Editing a nanobody against a bacterial steroid delta-isomerase

The target is a bacterial protein annotated as a steroid delta-isomerase. Its site combines a helix bearing Glu51, Arg52 and Pro55, strands bearing Arg42, Ala92 and Phe108, and loops around Glu88 and Arg110, so charged side chains sit beside hydrophobic ones.

Target sequence: MPTPTDLAQRQLDAYNSHDLEAFVACYHPEVEIRDFPAGTLRFSGHAAMRERYGPMFAQGTVHAALVGRVEEGAVVMDQEHVTGVGDEPLTAVAIYEVEGELIRRVWFVRPREEPAA

Starting nanobody: QVQLQESGGGLVQAGGSLRLSCAASGRRLSYYDMGWFRQAPGKEREFVAAITNNGGYTKYVDSVKGRFTISRDNSKNTVYLEMNSLKPEDTAVYYCGAVDAFYGLVDLDGNYDYWGQGTQVTVSS

A model of the two together, with the target as the first chain:
């Protein structure tokens, strides 16, 4: 049985391999993706995941570097630096909640917006 | 916070062309995926077109495929909608929207965090 950390790593490896179906398979069919701390639902489910990540993976440029990881019970928090989405690196903390052998919910902590560079 | 301003709308005869612009200030557009939506009187706002932050992928509603082209010039901090072969049913207020590119390309208005004020497009028959 995979640990929550094993699942977080599995989806990270799939993301970095640009393997859409391997990525989606790590997630519950009714997975919820939310921002943090407001909790706003951004999208849910496998169909939405394929629509959003499919074009991104097809470009073949994205890479998420794991900076730090914390696991507590069924929750894993990954600090990430993401390149290849745009011209400049993006940062996030991903908070994964695992149910059984699948990721059921994700909250993304994103930096507050800065003035244009 | 990014601020968006549409321009380029107007009155045009059926079969004509218009080019809409969405100029951004406050933050670089390269952080955002961008979309165009439209709202006719008495109707819900509907998706028209979207483009990824680097311009690598675009998406269109079926009714505009082959007629409309979304593009972006990040050096000018501007997104465009080139509208050709216009029809009376294209008459609407057109809005540009922006969403953090981190979340991936979206075609739902509920996922866009920033909106312009809109520009009117009227196509006479």

Numbering runs sequentially along each chain, without an antibody scheme. All structures and binding outcomes here are computed predictions, not measurements. Each mutant is made from and compared with the parent sequence, meaning the best design so far.

The first mutant combines R28G in CDR1 with Y103A in CDR3, and is predicted to be a much weaker binder. The binder's Tyr103 packs against the target's Arg42 and Phe108, while its Arg28 only grazes Glu88. The mutant has no reliable pose. Losing the aromatic ring is a plausible cause, but the edits can't be separated.

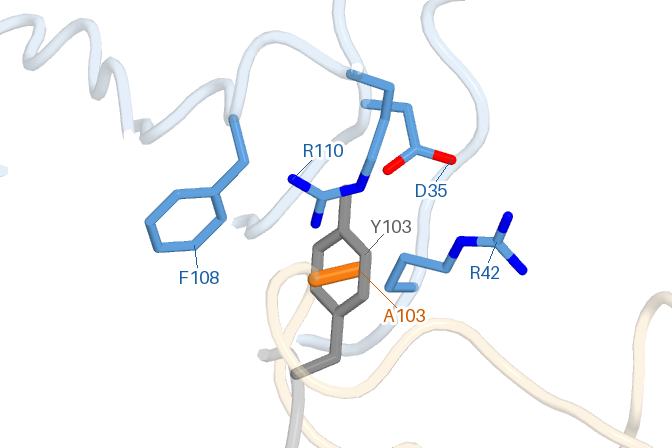
Y103A near the target's Arg42 and Phe108, with the old side chain gray, the new one orange and target residues blue. Only one of the repeated predictions is pictured each time, with dashes for its possible hydrogen bonds; the description keeps to bonds found in a majority of the models.

With D113L in CDR3, the binder is expected to bind far less tightly. Its Asp113 forms a salt bridge with the target's Arg42, and with leucine no convincing complex emerges. I infer that this arginine needs a charged partner here.

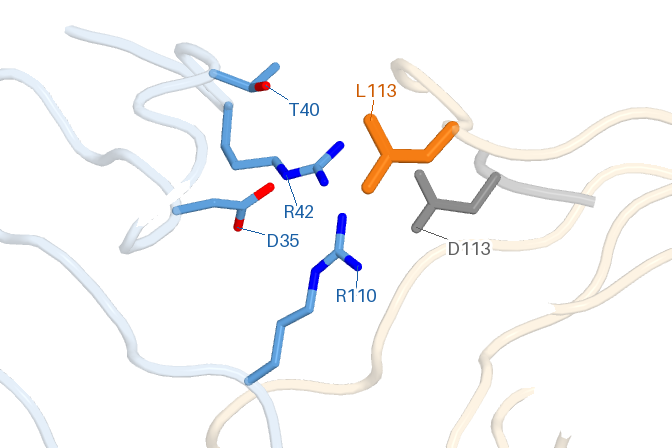
D113L near the target's Arg42 and Arg110.

Model output for V106T in CDR3: improved binding. The binder's valine packs on the target's Arg52, whereas the similarly shaped threonine hydrogen-bonds to it. That hydroxyl probably suits arginine's polar tip, even though the binder's Tyr31 and Asn53 lose contacts with the target's Leu90 and Val85. V106T joins the parent sequence.

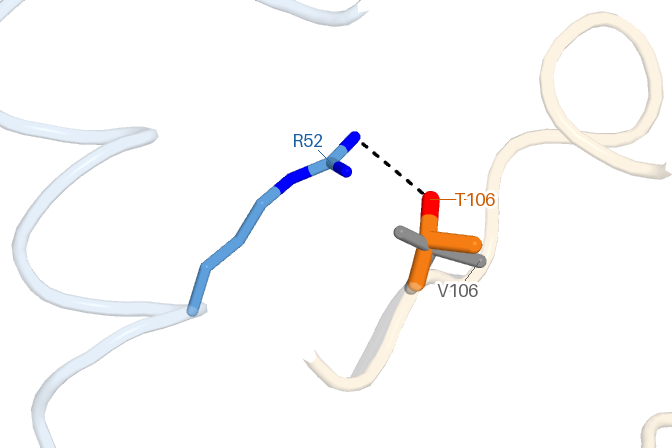
V106T beside the target's Arg52.

The thing to know about N111E in CDR3 is that it weakens the predicted interaction. The binder's Asn111 hydrogen-bonds to the target's Arg42 and Arg52, and glutamate trades that for a salt bridge with Arg52. The charges match, so the loss isn't obvious from the contacts; perhaps the loop accommodates an acid poorly here.

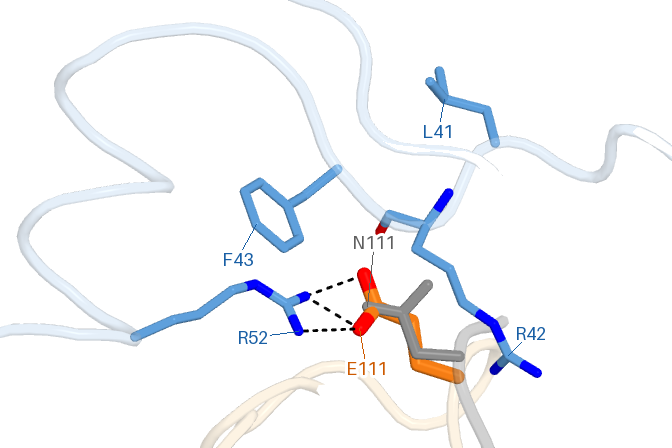
N111E near the target's Arg42 and Arg52.

Here's my read on Y57D in CDR2 plus G104S in CDR3: probably a large loss in predicted affinity. The binder's Tyr57 rests on the target's Pro55, and its Gly104 skims Arg52 and Met56. The model can't place this mutant with confidence. Either the new charge or a side chain replacing glycine could be responsible.

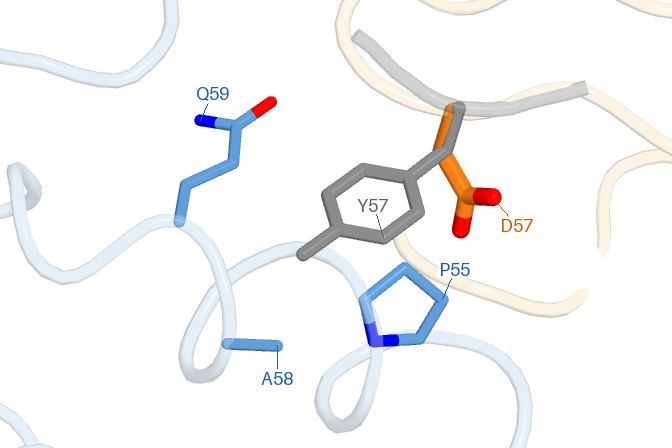
Y57D, laid onto the parent's pose, near the target's Pro55, Ala58 and Gln59.

Note on D100Q in CDR3: predicted binding goes down sharply. The binder's Asp100 makes a salt bridge with the target's Arg110, and the glutamine mutant finds no dependable pose. That leaves open whether the trouble is the missing charge or glutamine itself.

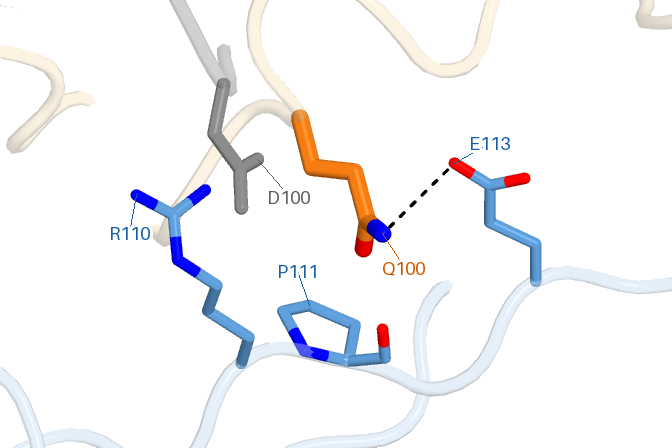
D100Q near the target's Arg110, Pro111 and Glu113.

The N53F mutant, edited in CDR2, is predicted to be neither stronger nor weaker. The binder's asparagine hardly reaches the target's Val85 and Gly86, while phenylalanine packs on both, and the binder's Arg28 and Ser30 pick up the target's Asp87. The extra contacts bring no apparent benefit, so the parent sequence stays.

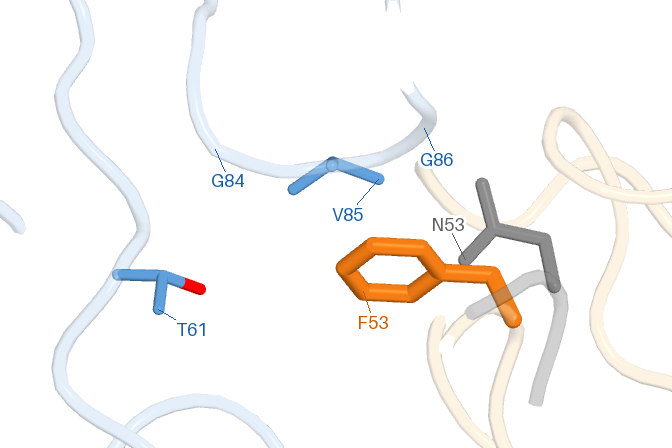
N53F beside the target's Val85 and Gly86.

With K59P in CDR2 and F102W in CDR3, binding is expected to be much looser. The binder's Lys59 pairs with the target's Glu51, and its Phe102 sits against Leu90, Ala92, Phe108 and Arg110. No trustworthy pose remains. Proline removes the charge and constrains the backbone, while tryptophan may overfill the hydrophobic patch; either could do it.

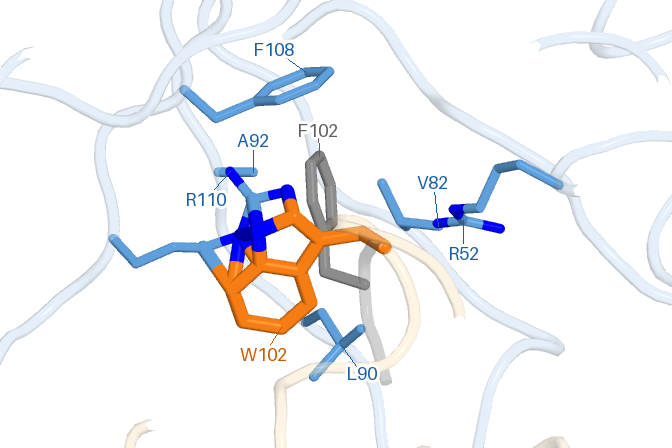
F102W among the target's Leu90, Ala92, Phe108 and Arg110.

Model output for Y57A: essentially unaltered binding. The binder's ring no longer covers the target's Pro55, and alanine makes no lasting contact. The binder's Tyr31 and Tyr114 also lose contacts with the target's Glu88 and Glu113. The ring looks dispensable, so its removal alone is unlikely to explain the Y57D/G104S result. The edit isn't kept.

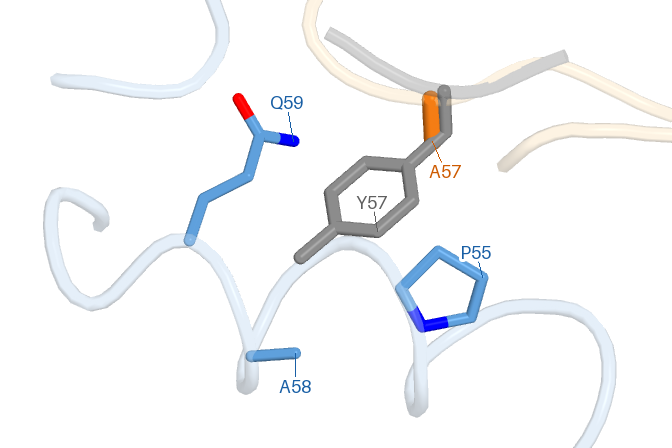
Y57A near the target's Pro55, Ala58 and Gln59.

The thing to know about K59W with G104H is that the pair greatly weakens the predicted interaction. Tryptophan can't replace the binder's salt bridge to the target's Glu51, and histidine adds bulk where glycine lies near Arg52 and Met56. With no credible pose, both are suspects, and neither position is tested alone.

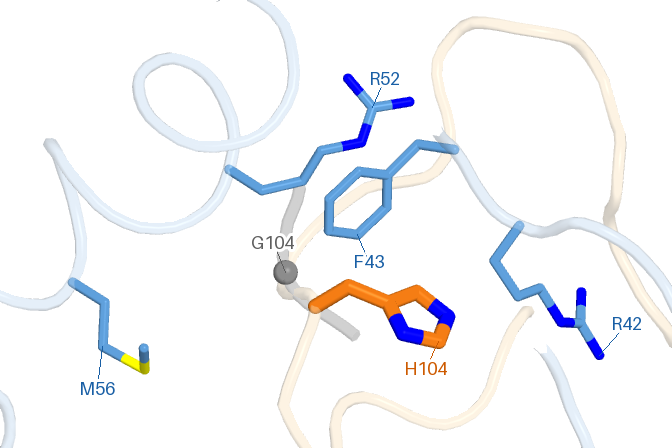
G104H near the target's Arg42, Arg52 and Met56.

Here's my read on N111D: probably a steep drop in predicted affinity. Like glutamate, aspartate swaps the binder's hydrogen bonds to the target's Arg42 and Arg52 for a salt bridge to Arg52. The binder's Lys59 also loses the target's Glu51. Both acids fare poorly, suggesting that negative charge is unwelcome here despite the nearby arginines.

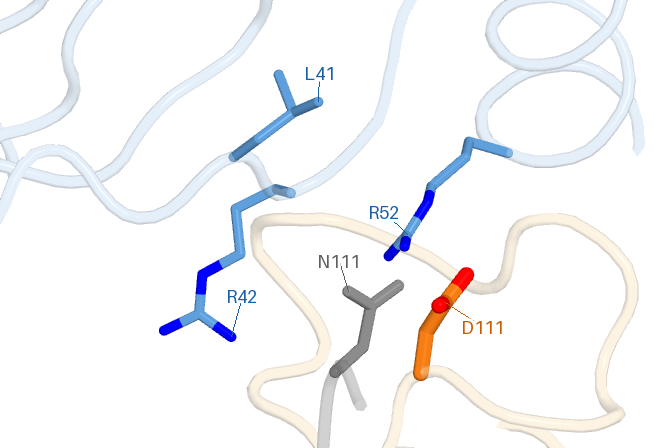
N111D near the target's Arg42 and Arg52.

Note on D100L: predicted binding goes up. The binder gives up the salt bridge to the target's Arg110, and leucine packs on Pro111 instead. Its Tyr31 also resettles against the target's Gly86 and the backbone of Glu88. Since glutamine does badly here, I infer that nonpolar packing can more than repay the lost charge, while a polar amide cannot. D100L joins V106T in the parent sequence.

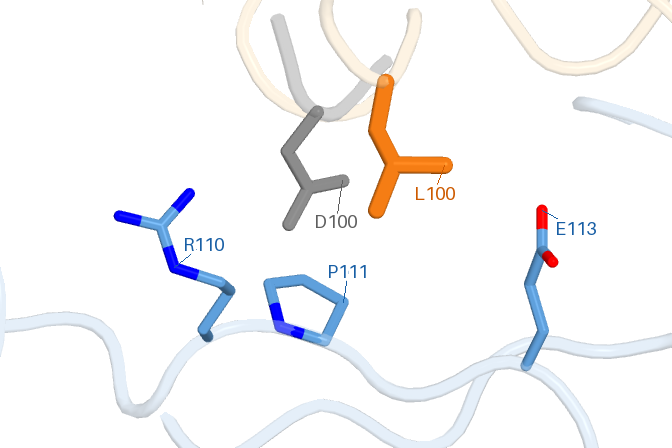
D100L near the target's Arg110, Pro111 and Glu113.

The mutant with Y31R in CDR1 and T106Q is predicted to be a far weaker binder. At binder position 31, arginine gains a salt bridge to the target's Glu88 but gives up tyrosine's packing on Gly86 and Leu90. At 106, glutamine loses threonine's hydrogen bond to the target's Arg52. The pose shifts, taking the binder's Tyr103 off Arg42, and the blame can't be divided.

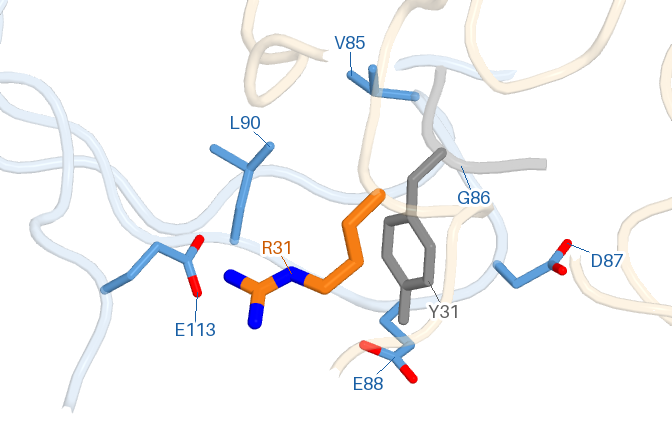
Y31R near the target's Gly86, Glu88 and Leu90.

With Y31S and the CDR3 edit A101S, the binder is expected to bind about as tightly. Its Ser31 only brushes the target loop from Val85 to Glu88, and Ser101, like alanine, scarcely meets Met56 and Val85. The binder's Arg27 loses the target's Glu113, while its Asn54 gains Gln59 and its Phe102 regains Leu90. These changes may cancel out, and neither edit is kept.

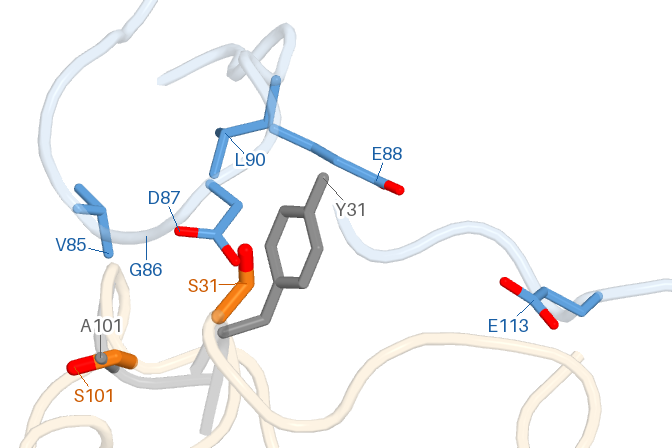
Y31S and A101S, shown with the target's Val85, Gly86, Glu88 and Leu90.

Model output for D33N in CDR1 with N111G: improved binding. Binder position 33 makes no persistent target contact before or after, and Gly111 gives up asparagine's hydrogen bonds to the target's Arg42 and Arg52. Meanwhile, the binder's Tyr103 backbone gains a hydrogen bond to Arg52, and Thr106 packs on that arginine. Glycine may let CDR3 settle better, or removing the charge at 33 may help indirectly. Neither is isolated, and both enter the parent sequence.

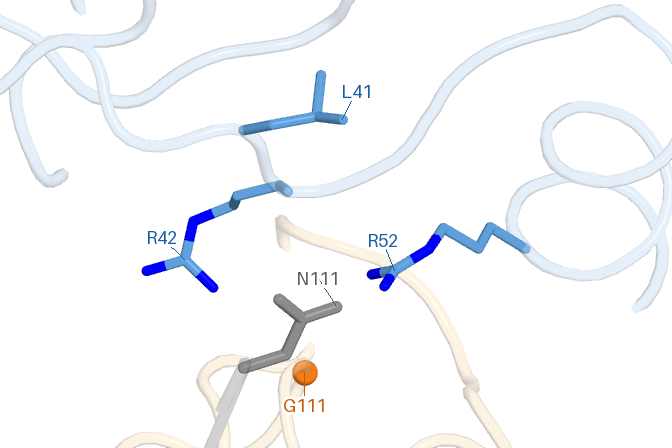
N111G near the target's Arg42 and Arg52.

The thing to know about Y31R on its own is that it weakens the predicted interaction. The binder's arginine forms salt bridges with the target's Glu88 and Glu113, but loses tyrosine's packing on Gly86, Asp87 and Leu90 and its hydrogen bond to the Glu88 backbone. Serine was tolerated alongside A101S, so the missing ring may not be the whole story. Perhaps burying a long, flexible, charged side chain costs more than the salt bridges return.

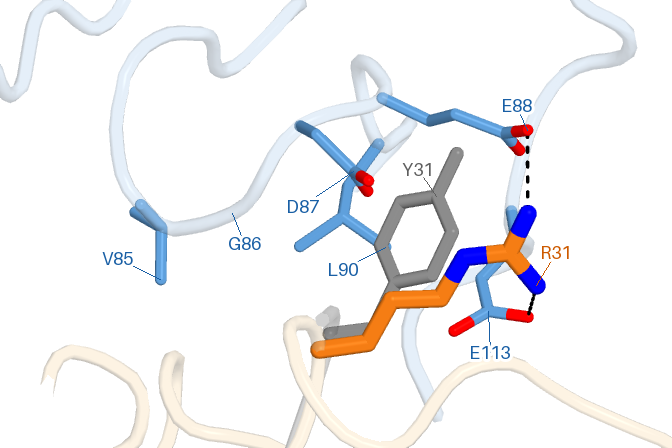
Y31R near the target's Glu88, Leu90 and Glu113.

The best design overall carries D33N, D100L, V106T and N111G. It has a confidently modelled interface and is predicted to bind far better than the starting nanobody.

Final sequence: QVQLQESGGGLVQAGGSLRLSCAASGRRLSYYNMGWFRQAPGKEREFVAAITNNGGYTKYVDSVKGRFTISRDNSKNTVYLEMNSLKPEDTAVYYCGAVLAFYGLTDLDGGYDYWGQGTQVTVSS

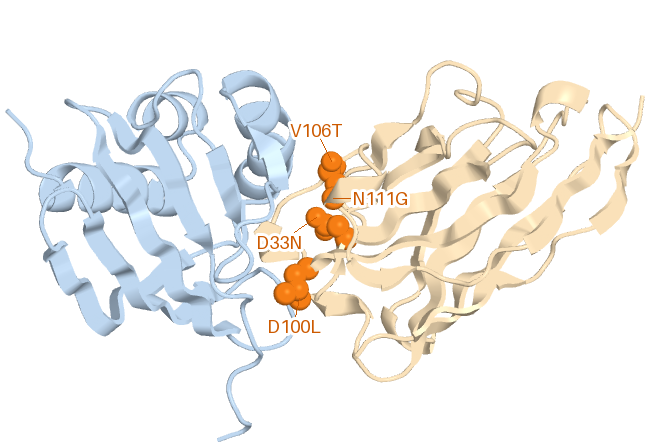
The final complex, with the target pale blue, the binder pale orange and the side chains changed from the start as orange spheres.

The predictions favor a binder that leads with CDR3. They prefer leucine at binder position 100 against the target's Pro111, threonine at 106 beside Arg52, and an acid at 113, which ends up pairing with Arg42 and Arg110. Glycine at binder position 111 is favored together with asparagine at 33. The binder's aromatic Phe102 and Tyr103 cover the target surface around Phe108 and Pro111, its Lys59 meets Glu51, and its Gly104 adds no bulk. These four look worth keeping, though they were only changed in paired edits.

Around that core, the binder's Arg27 and Arg28 pair with the target's Glu113 and Asp87, and its Tyr31 lies along the loop around Gly86. Binder positions 53 and 57 tolerate phenylalanine and alanine respectively. The predictions argue against acids at binder position 111, glutamine at 100, leucine at 113 and arginine at 31. On this target, a new salt bridge alone is a poor guide to better predicted binding.